User: How can a nanobody grip a patch of strands and loops where a leucine and a tyrosine lie among glycines, arginines and small polar side chains? The target is a DUF306 domain-containing protein from Prevotellaceae.

Target sequence: MKKLFMPMCFAAVLTFFSACGTTGKALSSLDALNGEWKITQVEGQNLTAQPGEKEAFMGFDVKENRLYGCTGCNNLLGGLQADAKKHTISFGQTGSTRMMCENMETEQKVLGAMAKVEKYEISANGVMLLKAADGTTVMTLQKK

Starting nanobody: EVQLVESGGGLVQAGGSLRLSCVASGITISNDFMAWYRQPPGNERDWVATILNENTLYADSVKGRFTVSRDNAKNTLYLQMNSLEPEDTATYYCWDEEYDIWGQGTLVTVSS

Structure prediction before any mutation:
């Protein structure tokens, strides 16, 4: 009885997990975008935290179609429109707060790269690539 | 001609509430990226809250206590401040990103 329940429950759970994993990839592949992502590279250049800088990151709230985050200095808001089949992403109208930091270079790189983003790719180990229309990677992010 | 004017500041006891208004004239603020900042006495201006379209974001120090909103018909940005603390004492400014303009500020004093 316990072994028979285990195989059926396990098979159903495994199929459900595999189906949820596969279905989750098909139906909730936008859930893979969801969360906060540390920005680690911009246009091939590593971001190294400078004294007085905040962590540069992008937060994706898939449920609310919302971008939020930090440029390293200022806070960000934007929309979030993504297509899991085409692997496209856009932020629509975006804006950032206006504070002066000792170093504004990271912010300028982040904002400049964000304007080019049209595609995304999530790979193993929690790495996301944001890409321009031609497939060039413009930002690299790590899941926090 | 083009200006933002804050109002609604004043003296309030800790735990109290205030609602700040930022009225725009000479421009339309619908859908603009706008923010509230505050400058505590003797300190630098700090970011408080931001709105873009329907989306909002808050500084950690005010999250859950403050709410930013906008009334397009009145061309007005609001900051509802609840559960006020003495550390919230500051001059509050509104700012519009599209036009890069600031209001003159409204003073909020929170007493123990």

Advisor: It has to cover nonpolar surface while finding partners for the polar groups it buries. The site runs from the target's Arg66 and Tyr68, across Asn75 and Leu77, to the stretch from Gln93 to Arg98. All structures and binding changes here come from computation, not experiment. Numbering is sequential along each chain, with no antibody scheme. Every swap is in the binder, and each candidate is compared with the reference, the best design so far.

User: What happens with F33S and W95V together?

Advisor: The pair comes out far behind in the prediction. The binder's Phe33, in CDR1, lies against the target's Leu77, Gly95, Ser96 and Thr97, while its Trp95, in CDR3, covers the target's Thr97 and Arg98. With both rings gone, no reliable binding arrangement emerges. Lost surface is a plausible cause, but neither swap can be singled out.

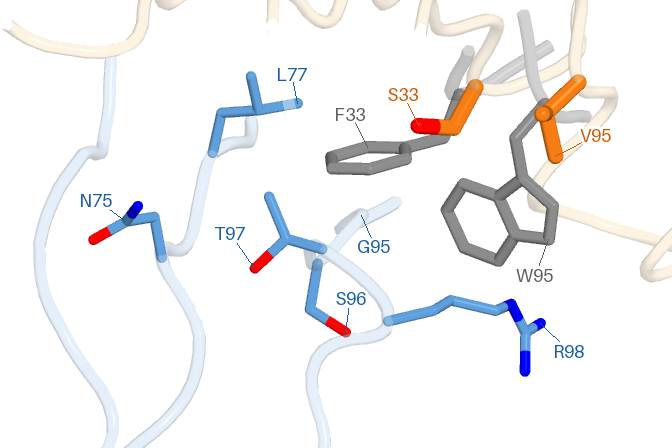
F33S and W95V near the target's Leu77, Thr97 and Arg98, with old side chains gray, new ones orange and target residues blue. These views use one predicted model apiece and draw its polar contacts as dashes; only those that persist from model to model count as bonds in the text.

User: And F33P with E98Q?

Advisor: This candidate is predicted to bind much more weakly, and its placement is uncertain. The binder's Glu98, in CDR3, has no stable target contact to lose, so suspicion falls on the missing Phe33 ring, though the pair cannot prove it.

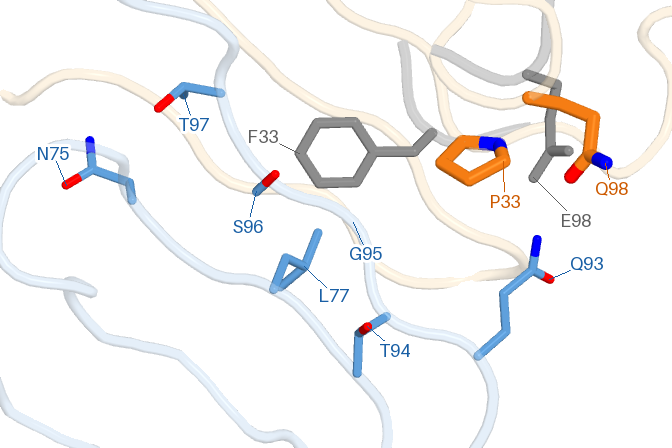
F33P and E98Q, with the target's Leu77, Gly95 and Thr97.

User: What does N55L do?

Advisor: It comes out ahead in the prediction and becomes the reference. In CDR2, leucine touches the same target residues as asparagine, Arg66 and Leu77. A hydrocarbon probably suits Leu77 and the arginine's aliphatic stem better than an amide, which is costly to strip of water.

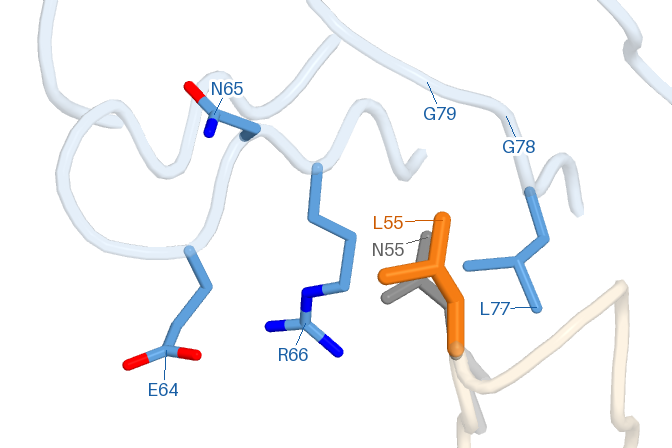
N55L beside the target's Arg66 and Leu77.

User: How about L52N, also in CDR2?

Advisor: Predicted binding is much weaker. The binder's Leu52 nestles against the target's Leu77, Gln93 and Thr94. Asparagine still touches Leu77 and hydrogen-bonds to the backbones of Leu77 and Gln93, but the Thr94 contact goes, as does the bond from the binder's Asn31 backbone to Gln93. The new bonds apparently cannot repay the lost nonpolar fit.

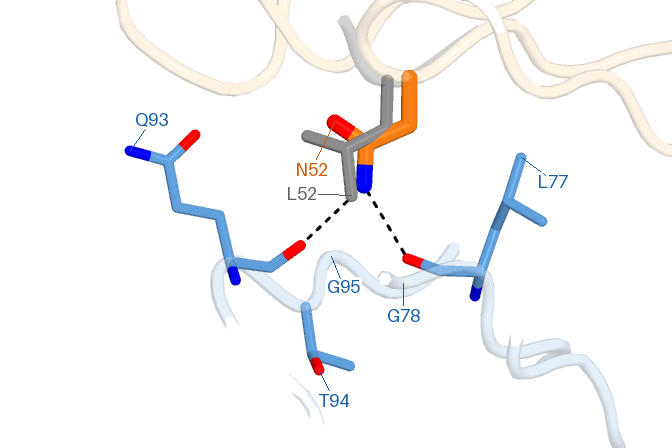
L52N among the target's Leu77, Gln93 and Thr94.

User: What about F33L plus T50G?

Advisor: They fall far behind in the prediction, without a dependable model of the complex. The binder's Phe33 and Thr50, the latter in CDR2, both touch the target's Leu77, so shrinking them together may leave a hollow around it.

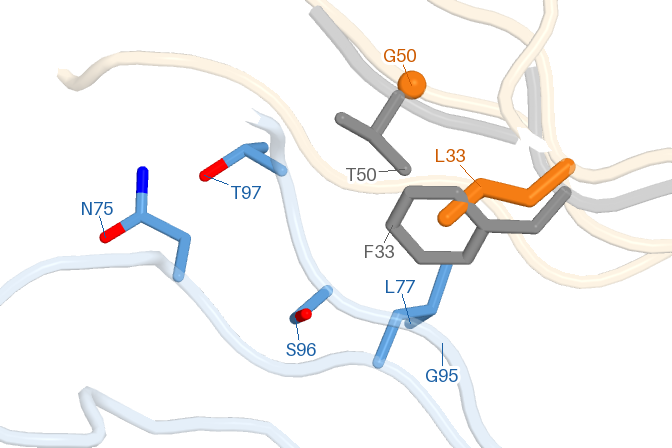
F33L and T50G near the target's Asn75, Leu77 and Thr97.

User: And F33L paired with S30E?

Advisor: That is also predicted to bind far more weakly. The binder's position 30, in CDR1, makes no lasting contact either way. Leu33 reaches only the target's Gly95, giving up Leu77, Ser96 and Thr97, which suggests that leucine cannot stand in for a broad, flat ring.

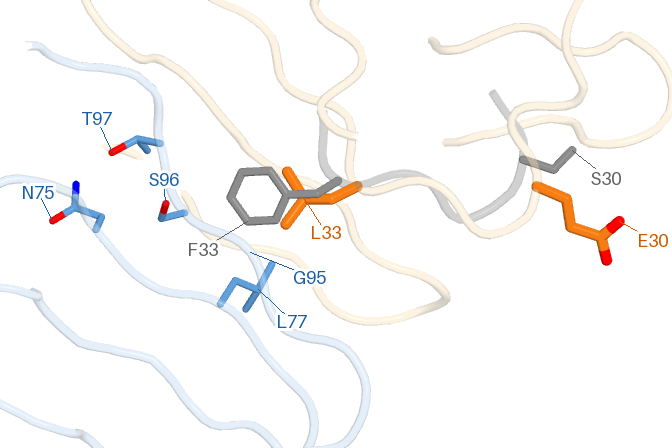
F33L and S30E, with the target's Leu77, Gly95 and Thr97.

User: How does T50Y fare?

Advisor: It is predicted to bind more tightly, so the reference now carries N55L and T50Y. Threonine touches the target's Leu77, whereas tyrosine lies against Asn75 and Thr97 and hydrogen-bonds to Asn75. The binder's framework Trp47 loses its contacts with those residues, and its Tyr37 loses a bond to the target's Arg98 backbone. A ring with a polar tip seems to serve this polar patch well enough to outweigh those losses.

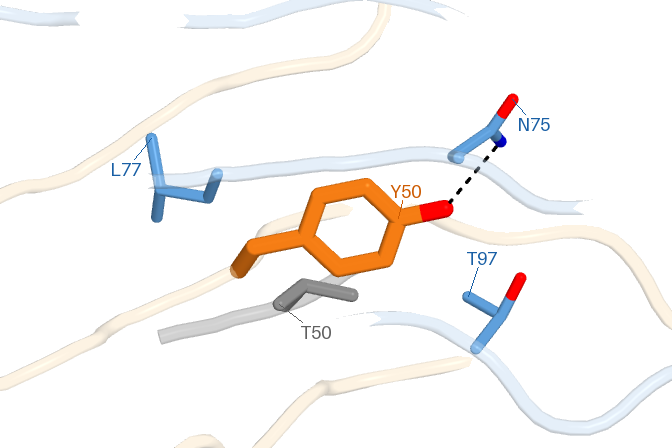
T50Y beside the target's Asn75, Leu77 and Thr97.

User: What about L52I?

Advisor: The prediction is essentially level, and the reference stays. Isoleucine keeps leucine's contacts with the target's Leu77, Gln93 and Thr94, while the binder's Leu57 takes over from Leu55 in touching Leu77. Similar size and greasiness appear to be enough here.

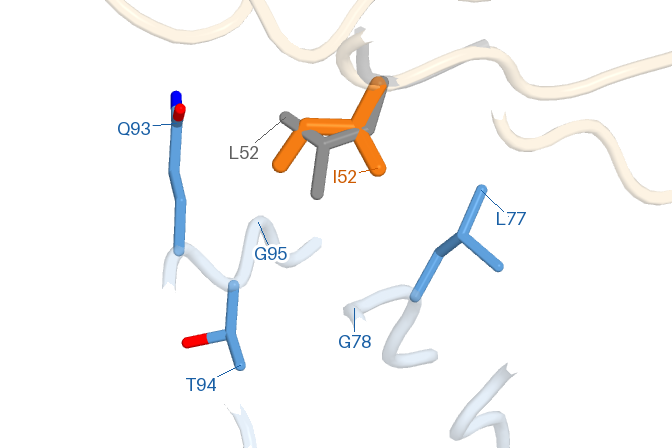
L52I among the target's Leu77, Gln93 and Thr94.

User: And S30E alone?

Advisor: Predicted binding hardly moves, so it is not kept. Neither serine nor glutamate engages the target steadily. That points to F33L as the cause of their joint setback, although the reference has changed since.

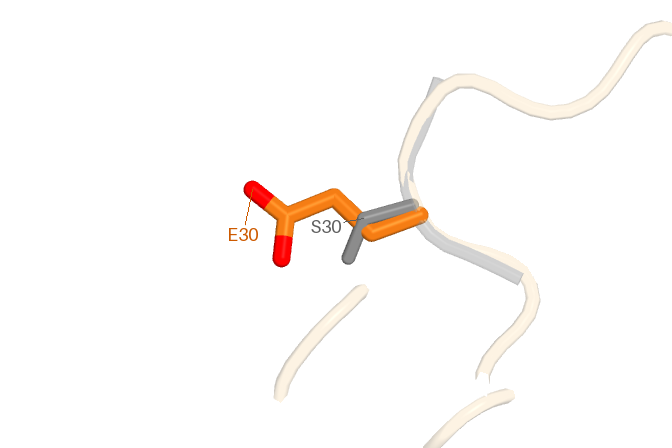
S30E, with no target residue near enough to be drawn.

User: What about E98Q alone?

Advisor: It comes out about even in the prediction, leaving the reference as it is. Glutamate and glutamine both merely graze the target's Arg98, so the charge seems to contribute little.

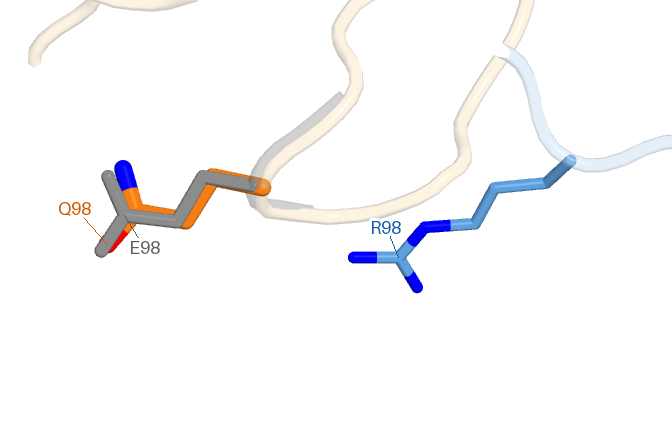
E98Q near the target's Arg98.

User: And F33P alone?

Advisor: The prediction puts it far behind. Proline only brushes the target's Gln93, abandoning the ring's contacts with Leu77, Gly95 and Ser96. The binder's Tyr50 and Asn53 also lose their hydrogen bonds to the target's Asn75 and Gln93, despite some contacts gained elsewhere. Phe33 may therefore help seat its neighbors, though proline could also distort the loop.

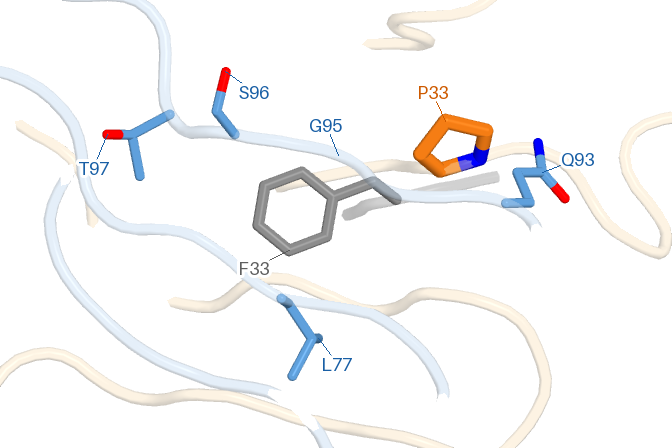
F33P near the target's Leu77, Gln93, Gly95 and Ser96.

User: What does E97Y do in CDR3?

Advisor: It is predicted to bind much more weakly, with no trustworthy placement. The binder's Glu97 rests against the target's Gly95, hydrogen-bonds to the Ser96 backbone, and bonds through its own backbone to Arg98. A bulky phenol probably cannot reproduce the carboxylate's fit.

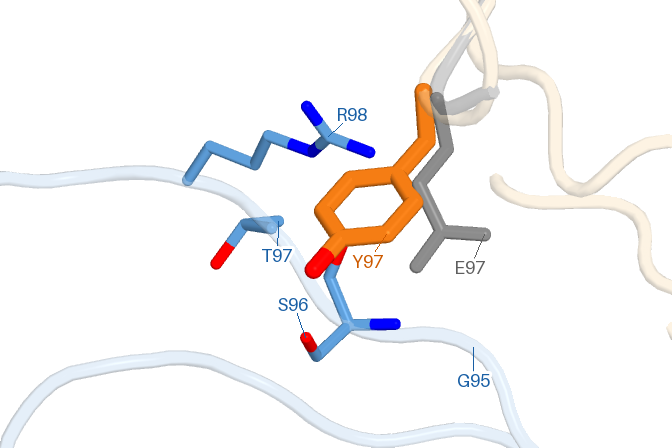
E97Y, laid onto the earlier design's pose, beside the target's Gly95, Ser96 and Arg98.

User: What if L52I is combined with E97D?

Advisor: The candidate lands far behind in the prediction, and the complex is again uncertain. Since L52I alone is neutral, E97D is the likely cause. Aspartate keeps the charge but is one carbon shorter, perhaps too short to reach the target's Ser96 backbone.

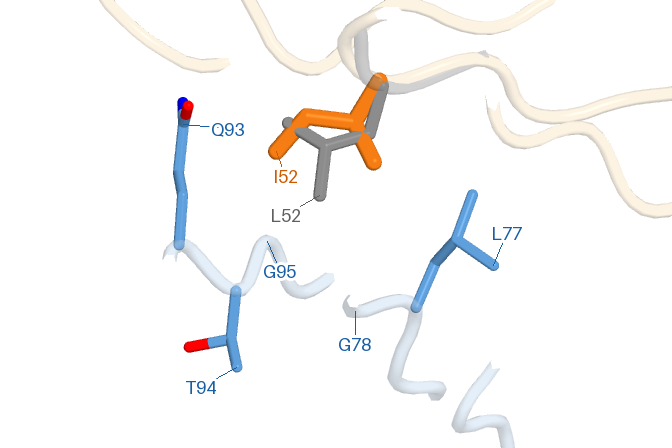
L52I, from the variant laid onto the earlier design's pose, near the target's Leu77, Gln93 and Thr94.

User: How about F33Y with L52F?

Advisor: Much weaker binding is predicted, and no convincing arrangement is found. Both original side chains touch the target's Leu77, so enlarging them may crowd it. Either swap, or both, could be responsible.

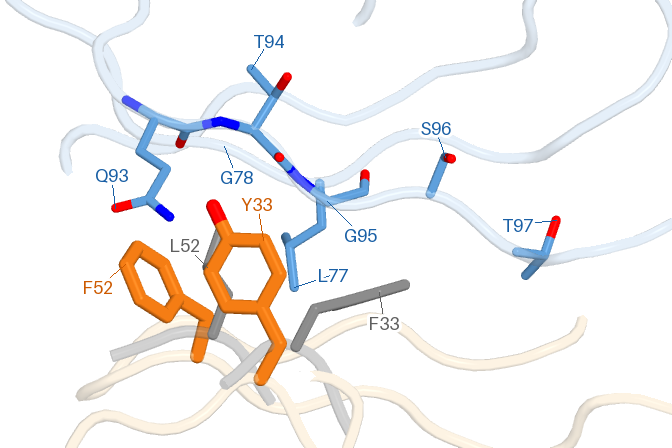
F33Y and L52F around the target's Leu77, Thr94 and Gly95.

User: And E98V?

Advisor: It makes no real difference to the prediction and is not adopted. Valine, like glutamate, only skims the target's Arg98, consistent with a tolerant position at the rim.

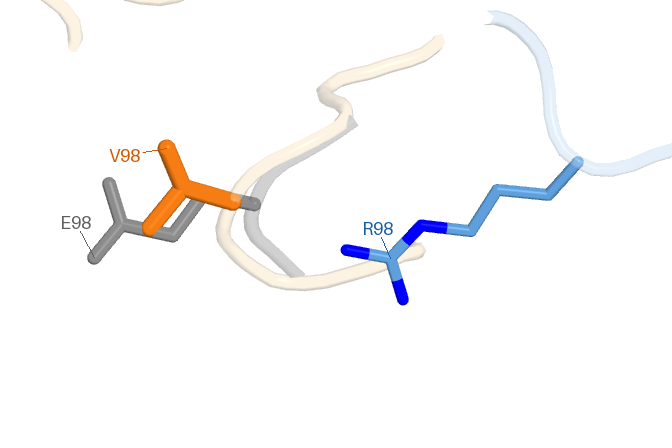
E98V near the target's Arg98.

User: What about N53I and L57I, in CDR2?

Advisor: Together they come out far behind in the prediction, with no reliable placement. The binder's Asn53 hydrogen-bonds to the target's Gln93, which an isoleucine side chain cannot do. Its Leu57 leans on the target's Tyr68, where different branching may fit poorly. The two effects cannot be separated.

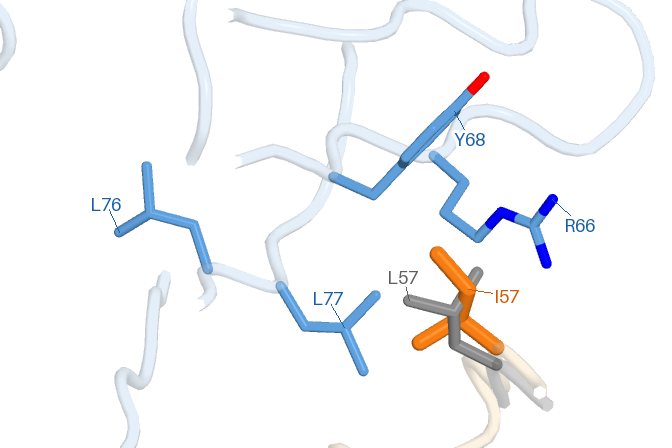
L57I near the target's Arg66, Tyr68 and Leu77.

User: How do E98Q and D100L do together?

Advisor: They come out ahead in the prediction, and both join the reference. The binder's Gln98 has no stable contact, and E98Q alone is neutral, so D100L, also in CDR3, probably supplies the gain. Asp100 forms a salt bridge with the target's Arg98 in the starting design, but by this stage simply lies against it. Leucine keeps that contact and may suit the arginine's hydrocarbon stem better.

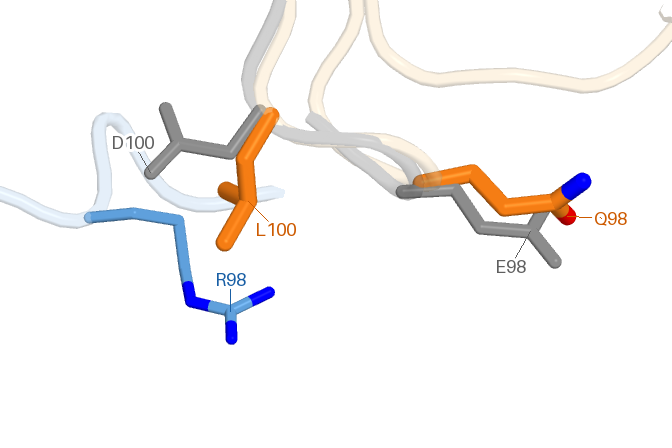
D100L and E98Q beside the target's Arg98.

User: Which design is best overall?

Advisor: The one carrying T50Y, N55L, E98Q and D100L. It is predicted to bind far more tightly than the start, and its interface is modelled with confidence.

Final nanobody: EVQLVESGGGLVQAGGSLRLSCVASGITISNDFMAWYRQPPGNERDWVAYILNELTLYADSVKGRFTVSRDNAKNTLYLQMNSLEPEDTATYYCWDEQYLIWGQGTLVTVSS

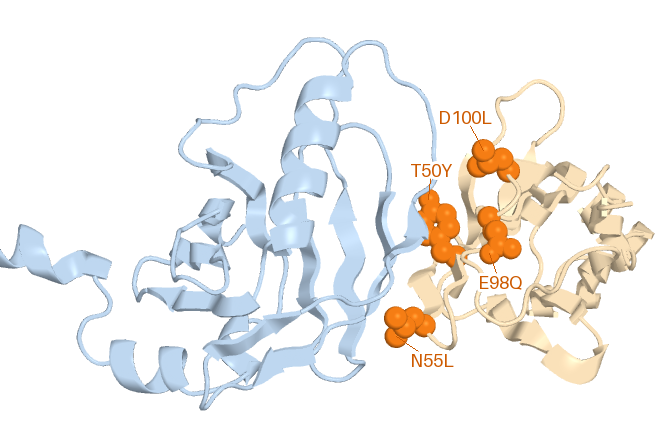
The whole final complex, with the target pale blue, the binder pale orange and side chains that differ from the start as orange spheres.

User: So what does this target want from a binder?

Advisor: The predictions favor nonpolar cover around the target's Leu77: phenylalanine at binder position 33, extending over Gly95 to Thr97, leucine or isoleucine at 52, and leucine at 55. They favor tyrosine at 50 to bond with the target's Asn75, and probably leucine at 100 against its Arg98. Glutamate suits binder position 97, where it bonds to the target's Ser96 backbone and, in the final model, forms a salt bridge with Arg98.

The binder's Trp95, Asn53 and Leu57 meet the target's Arg98, Gln93 and Tyr68 respectively and look worth keeping, though none is changed alone. Binder positions 30 and 98 tolerate the swaps tried. The predictions argue against shrinking Phe33, putting a polar amide at 52, or replacing Glu97 with something bulkier or shorter.